Interviewer: What surface does this minibinder cover?

Designer: It covers a patch of a CYTH domain-containing protein from Porphyromonas cangingivalis, where strands bearing aliphatic side chains and tyrosines lie between a loop and a partly acidic helix. All structures and binding outcomes here are computed predictions, not measurements.

Interviewer: The target sequence is: MGVEIERKFLLRDEAILSQAERVLTIRQGYIKKSSSLGVRIRVSDDKGFITIKGAKAEGSIVRAEYEYEIPVQDALELLSISGENVISKKRHHIRHDGMLWEVDVFEGDNEGLVLAEVELPDETADVSIPEWIGEEVTGSPEYYNSYLALHPYTTWDEKK

The starting binder, with 64 residues and two helices, is: RKLSDEEIRLFPILRAFMEIYKEIEKNDDKDPEEKEVLKKIIKVLSDALAQYLKALIRRRRRRR

Computed backbone of the complex, before any changes:
């Protein structure tokens, strides 16, 4: 299917980060973005990826996404020519009640922002919300990585 | 007839090719630096497509 179904939240308690099973160093940039097509480049530790994202249905958490591994040197080259619109973050893998939570601690121009995401098996799936999770921001455009690349969190007038 | 997961993954790459190629043609040397970035993206997608197609062909040859 190639469909990504996820919910996004702010974090209430950062102490949970010490329980991460894995931490990935991520740099990513957006090369092409339109209403029907998004092209993202990502370097995750020593691996490179190119992701093609489709249109998101209005009012839905469903978005088509296809990711392909590419040589990391190609990904680094593409990121370097993307300029200042590169996001840096550390992604923490935290498991709770059988669900994998990805908690991103942003760095650089987005420092101070921490976002948690959980991928659902389908749109109707219930997920047990941990006590360390705060406000849900699923579907809020200001918390999209593509938005944060152009409008860094450190420049926001009202935060949190 | 139902497409395999591998066949379904071909369409996003092809769509990206077409949209980026159209942007290169519309550029018509107006922005040489952007044109070179778009050409690099095309190269990377082409290499990814080739690797994906090789994996698909090998899967069909598993019996060998």
């Amino acid at each position: 299917m190639g469909v990504e179904i996820e919910r996004k939240f702010l974090l209430r308690d950062e102490a949970i980060l010490s329980q991460a099973e894995r931490v990935l160093t991520i740099r990513q940039g957006y090369i092409k973005k339109s209403s029907s097509l998004g092209v993202r480049i990502r370097v995750s530790d020593d691996k490179g990826f190119i992701t093609i994202k489709g249109a998101k249905a209005e009012g839905s958490i469903v978005r088509a996404e296809y990711e392909y591994e590419i040589p990391v040197q190609d990904a680094l080259e593409l990121l370097s020519i993307s300029g200042e619109n590169v996001i840096s973050k550390k992604r923490h893998h935290i498991r709770h009640d059988g669900m994998l939570w990805e908690v991103d601690v942003f760095e650089g121009d987005n420092e101070g922002l921490v976002l948690a995401e959980v991928e659902l098996p389908d749109e109707t799936a219930d997920v047990s919300i941990p006590e360390w999770i705060g406000e849900e921001v699923t579907g809020s455009p200001e918390y999209y990585n593509s938005y944060l690349a152009l409008h860094p969190y450190t420049t926001w007038d009202e935060k949190k | 007839r139902k497409l395999s997961d591998e066949e379904i993954r071909l369409f996003p790459i092809l769509r990206a090719f077409m949209e980026i190629y159209k942007e290169i043609e519309k550029n018509d040397d107006k922005d040489p630096e952007e044109k070179e970035v778009l050409k690099k993206i095309i190269k990377v997608l082409s290499d990814a497509l080739a690797q994906y197609l090789k994996a698909l062909i090998r899967r069909r040859r598993r019996r060998r």

What does I13→F do in the binder's first helix?

Designer: Predicted binding is about the same. Either side chain rests on target Y68. Binder E34 gains a salt bridge to target K32, while binder K40 loses one to target D74 and reaches I81, so the changes may offset each other. The starting design stays.

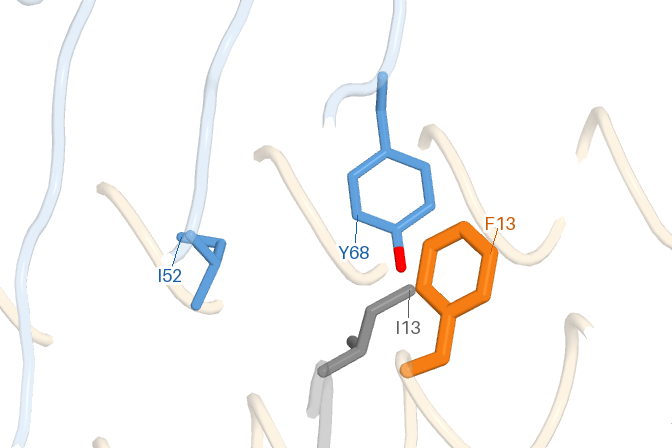
I13→F near target I52 and Y68, with the old side chain gray, the new one orange and target residues blue. Dashes in these pictures mark polar contacts in a single prediction; the text follows the consensus of the predictions, so the two can differ.

Interviewer: And P12→A, next door?

Designer: The modelled interface deteriorates. The proline lies against target Y66, and the mutant cannot be placed reliably. The ring may supply a useful contact or shape the helix.

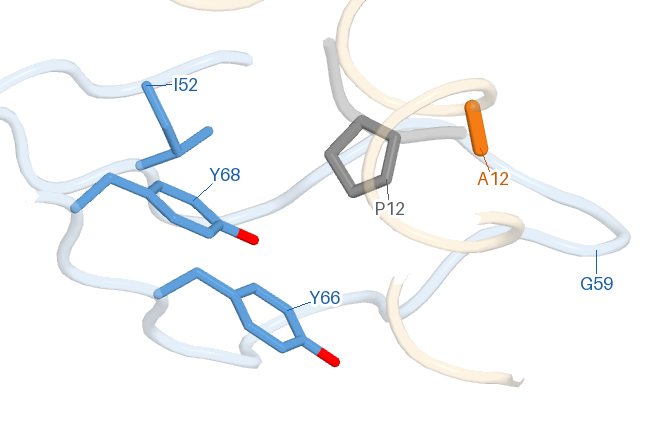
P12→A with target I52, Y66 and Y68.

Interviewer: What about A16→Q with E19→F, along the same helix?

Designer: The pair is predicted to destabilize the complex. Binder A16 sits against target I52, and binder E19 grazes target S36 and L37. Larger side chains might crowd this area, but without a dependable pose, neither can be singled out.

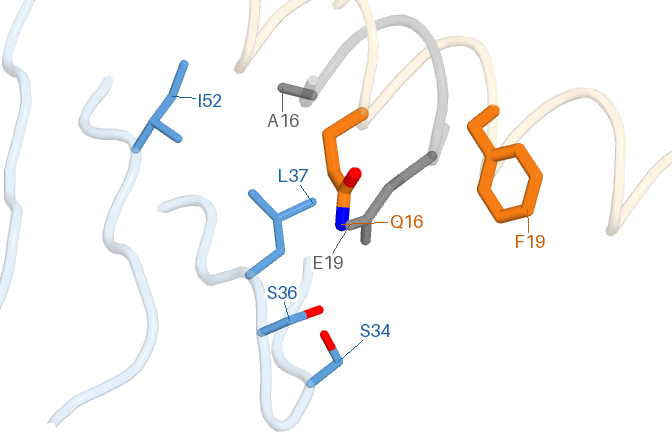
A16→Q and E19→F laid onto the earlier pose, near target S36, L37 and I52.

Interviewer: How does E19→I with Q51→H fare?

Designer: Predicted binding hardly changes, so neither is kept. Binder I19 makes a nonpolar contact with target L37, while position 51, in the second helix, finds no lasting partner. The binder shifts, gaining contacts with target Y66, S36 and K32, but its K40 loses target D74 and L78.

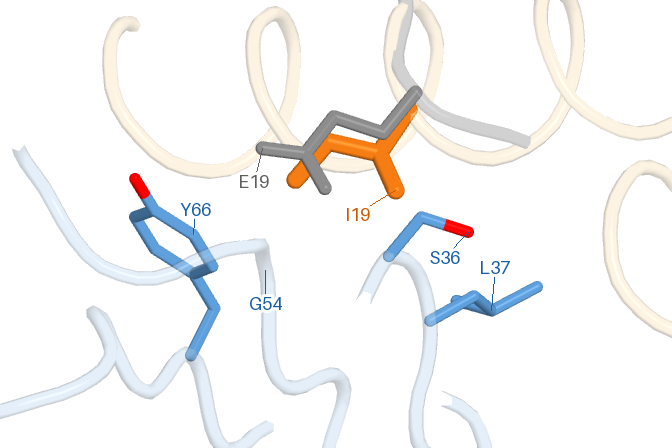
E19→I near target S36 and L37, with the old binder laid onto the new pose.

Interviewer: And P12→F with R64→Q?

Designer: The modelled interaction gets weaker, and the mutant's placement is uncertain. Binder R64, at the chain's end, has no consistent target contact to lose. Replacing the proline beside target Y66 is the likelier cause, given the alanine result.

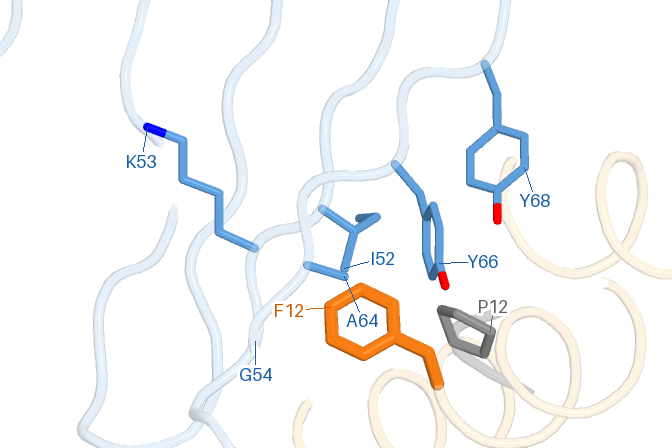
P12→F with target I52, Y66 and Y68.

Interviewer: What happens with E19→D and V44→A?

Designer: The predicted effect is negative. Binder E19 only brushes the target, whereas V44, in the second helix, nestles against target I70 and D74. Alanine may leave a gap there, though the substitutions come together and no trustworthy pose emerges.

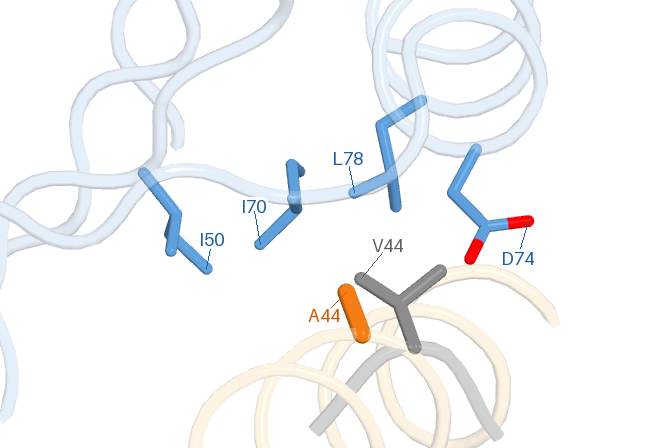
V44→A with target I50, I70, D74 and L78.

Interviewer: What of P12→S with I41→R?

Designer: Predicted binding is weaker, again with no clear placement. The proline against target Y66 goes, and a charge replaces binder I41, which lightly touches the nonpolar target residues I31 and L78. Either could be costly.

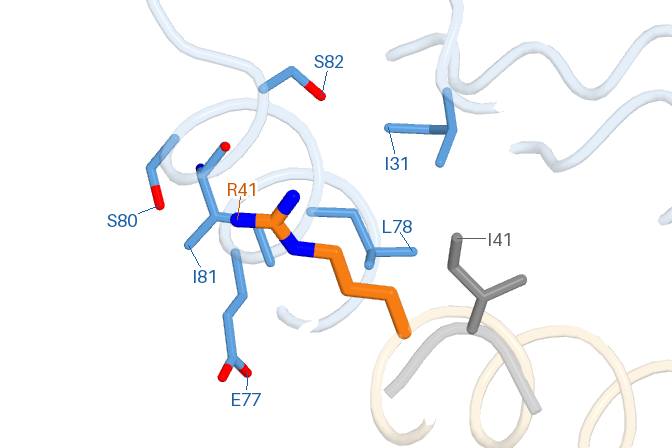
I41→R laid onto the earlier pose, near target I31, L78 and I81.

Interviewer: What does I20→E do in the first helix?

Designer: The modelled interface improves greatly, making this the best design so far. The isoleucine has no regular partner, but glutamate hydrogen-bonds to target S35, and a carboxylate plausibly suits that serine-rich loop. The binder also shifts: its L10 meets target Y68 and its I13 meets target I52 and Y66, while its P12 and A16 lose their packing. The gain may therefore extend beyond the hydrogen bond.

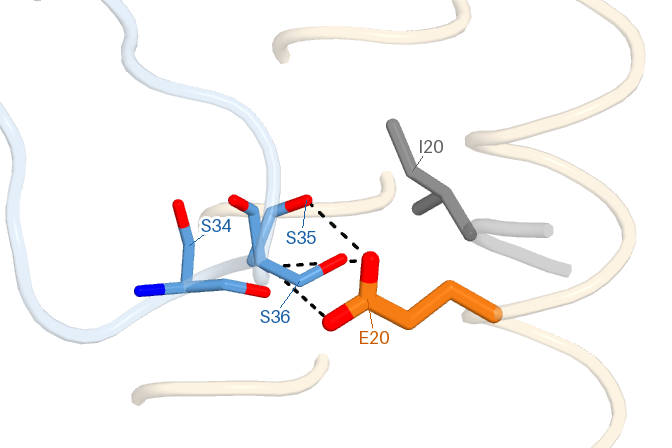
I20→E near target S34, S35 and S36, with the old binder laid onto the new pose.

Interviewer: On that background, what about E34→K with I41→M?

Designer: The modelled interaction gets much weaker, and both are dropped. In the second helix, E34 lies against target K33 and I41 now against target V39. Lysine could repel K33, and flexible methionine could fit less snugly, but the mutant's pose is too uncertain to tell.

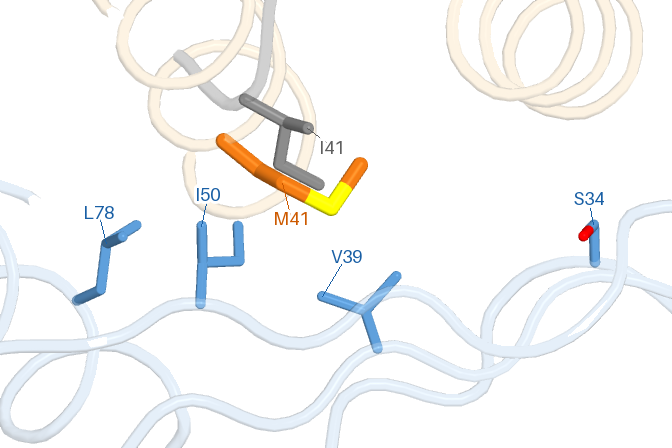
I41→M with target V39, I50 and L78.

Interviewer: And E33→R with A48→V, also in the second helix?

Designer: Together they are predicted to stabilize the complex, and both are carried forward. Neither original residue consistently touches the target. Now binder R33 reaches target I81 and binder V48 meets target Y68, joined there by binder E36 and Y52, respectively. Arginine's long hydrocarbon stem and valine's extra methyl groups may both extend the packing, but their contributions cannot be separated.

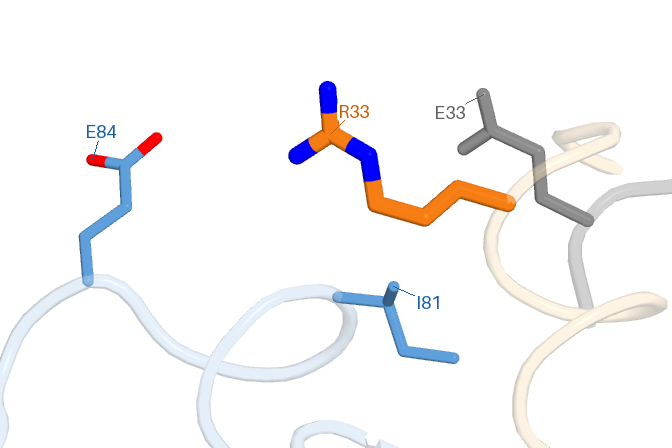
E33→R with target I81 and E84.

Interviewer: What comes of A16→Q with K26→N?

Designer: The predicted effect is neutral, so neither is retained. Binder A16 only skims target L37, whereas glutamine leans on it and hydrogen-bonds to target S36. Binder position 26 stays unengaged. The cost of taking a flexible amide out of water may cancel the new contacts.

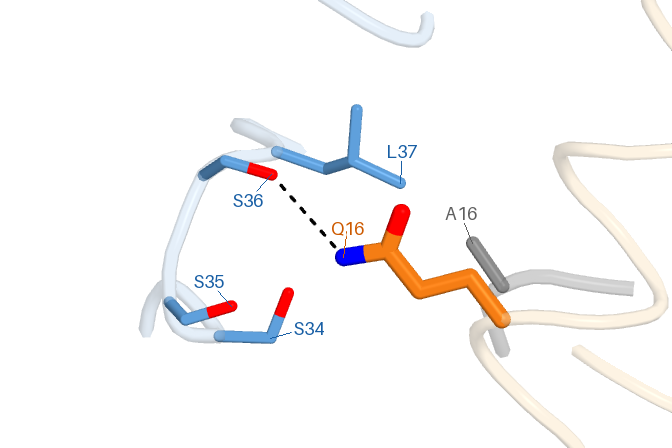
A16→Q with target S35, S36 and L37.

Interviewer: How about R9→W with I41→Y, one in each helix?

Designer: The modelled interface deteriorates, and the pair is discarded. Tryptophan gives up arginine's hydrogen bond to target Y66, though it spreads over L37, G54, A55, A64 and Y66. Tyrosine trades target V39 for I31, L78 and the target's own I41. The binder moves and makes other contacts, but its E6 loses a backbone hydrogen bond to target Y68, its I13 leaves Y66 and its F17 leaves L37. The large rings seem to displace a better fit.

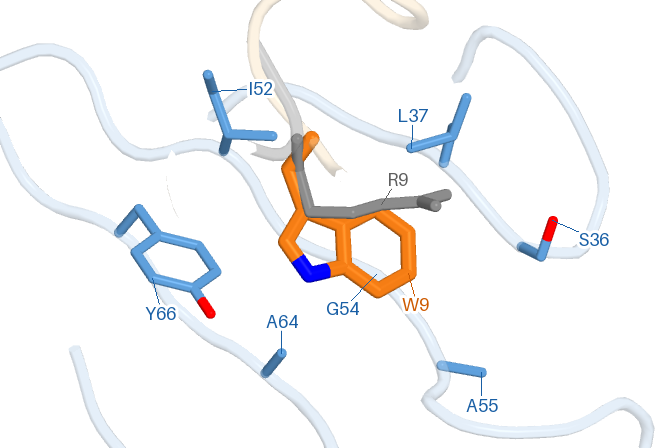
R9→W near target L37, A55 and Y66, with the old binder laid onto the new pose.

Interviewer: What about I13→F with E25→V?

Designer: Predicted binding is stronger, and this becomes the best design so far. Phenylalanine keeps isoleucine's contacts with target I52 and Y66 and adds L37, while binder L45 gains contact with target I52. Binder position 25 has no persistent contact either way, so the ring is the likelier contributor, though that is unproven. I13→F alone is neutral in the starting design, suggesting that its value depends on the pose.

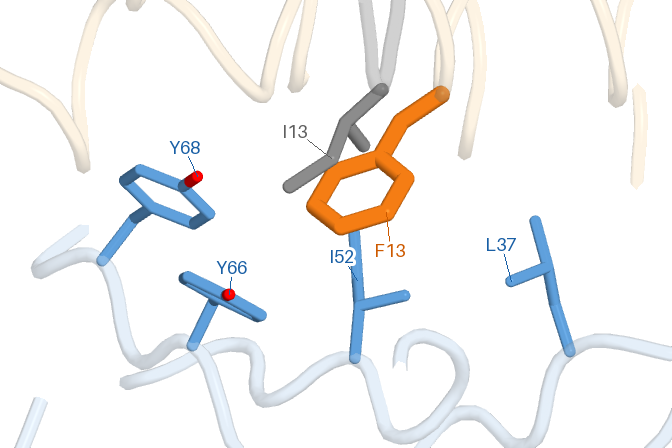
I13→F with target L37, I52, Y66 and Y68.

Interviewer: And D29→N, in the loop between the binder's helices?

Designer: The predicted effect is negative, so aspartate stays. Neither residue engages the target steadily, and the contacts do not explain the result.

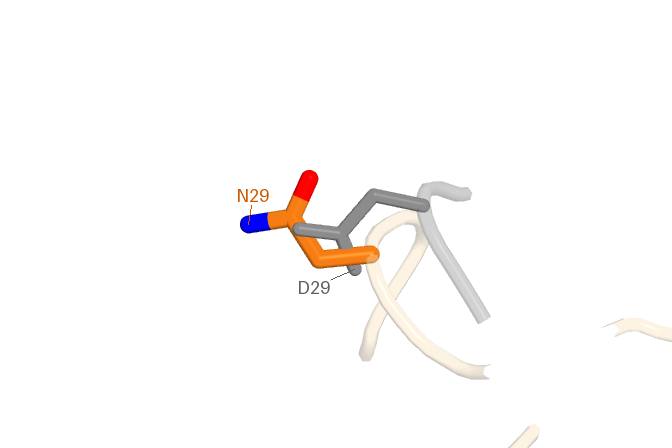
D29→N, with no target residue close enough to draw.

Interviewer: What do F17→Y and R33→K do?

Designer: Predicted binding is much weaker, and neither is kept. Binder F17, in the first helix, lies on target L37, V39 and I52, but tyrosine retains only L37, perhaps because its hydroxyl is ill suited to that nonpolar patch. Binder R33 rests on target I81 and S82, while lysine merely brushes I81 and G83. Binder F13 also loses target L37, and binder I41 loses V39. Either substitution could contribute.

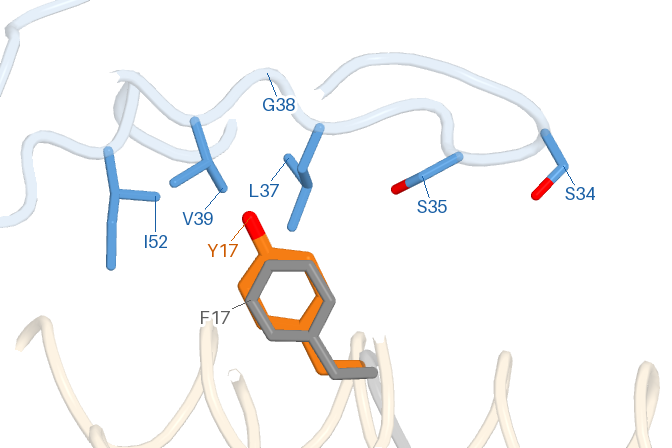
F17→Y with target L37, V39 and I52.

Interviewer: And V48→W?

Designer: The modelled interface deteriorates sharply. Both side chains touch target Y68, and binder D47 moves away from the like-charged target D74, which should ordinarily help. The contacts thus leave the result unexplained, although tryptophan may be too bulky to sit well.

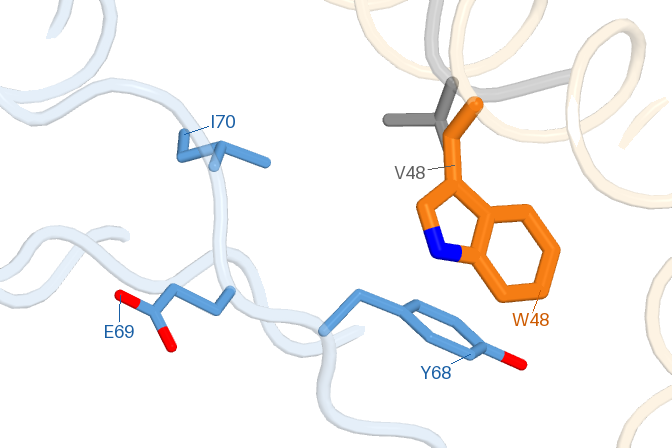
V48→W with target Y68, E69 and I70.

Interviewer: Which design is best overall?

Designer: The one carrying I13→F, I20→E, E25→V, E33→R and A48→V, with far stronger predicted binding than the start and a confidently modelled interface. Its sequence is: RKLSDEEIRLFPFLRAFMEEYKEIVKNDDKDPREKEVLKKIIKVLSDVLAQYLKALIRRRRRRR

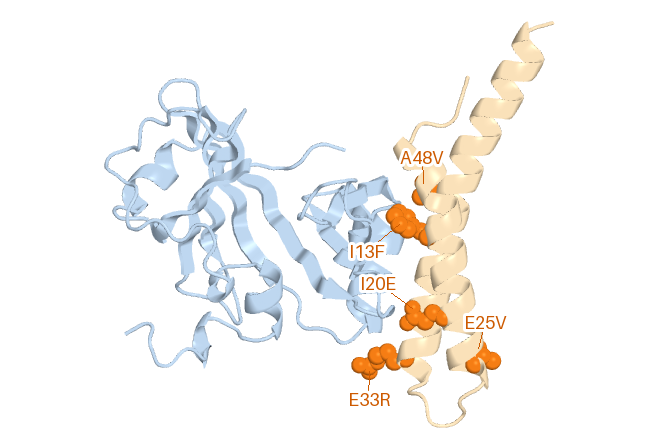
The final complex, with the target pale blue, the binder pale orange and side chains that differ from the start as orange spheres.

Interviewer: So what does this target want from a binder?

Designer: The predictions favor a fitted nonpolar face. Binder F13 and F17 together cover target L37, V39, I52 and Y66. Medium-sized aliphatic residues at binder positions 10, 37, 41, 44, 45 and 48 extend that cover across the strands. At the edges, binder R9 lies on target Y66, and binder E6 makes a backbone hydrogen bond to Y68. Along the target helix, long charged side chains fit: binder R33 and E36 rest on I81, and binder K40 forms salt bridges with D74 and E77.

They also favor glutamate at binder position 20, although its hydrogen bond to target S35 is not among the final contacts, and aspartate at 29. They argue against tryptophan at 48 and, in the starting pose, against replacing P12. Tyrosine at 17, lysine at 34, alanine at 44 and replacements for binder I41 call for caution too, though that evidence comes only from paired substitutions.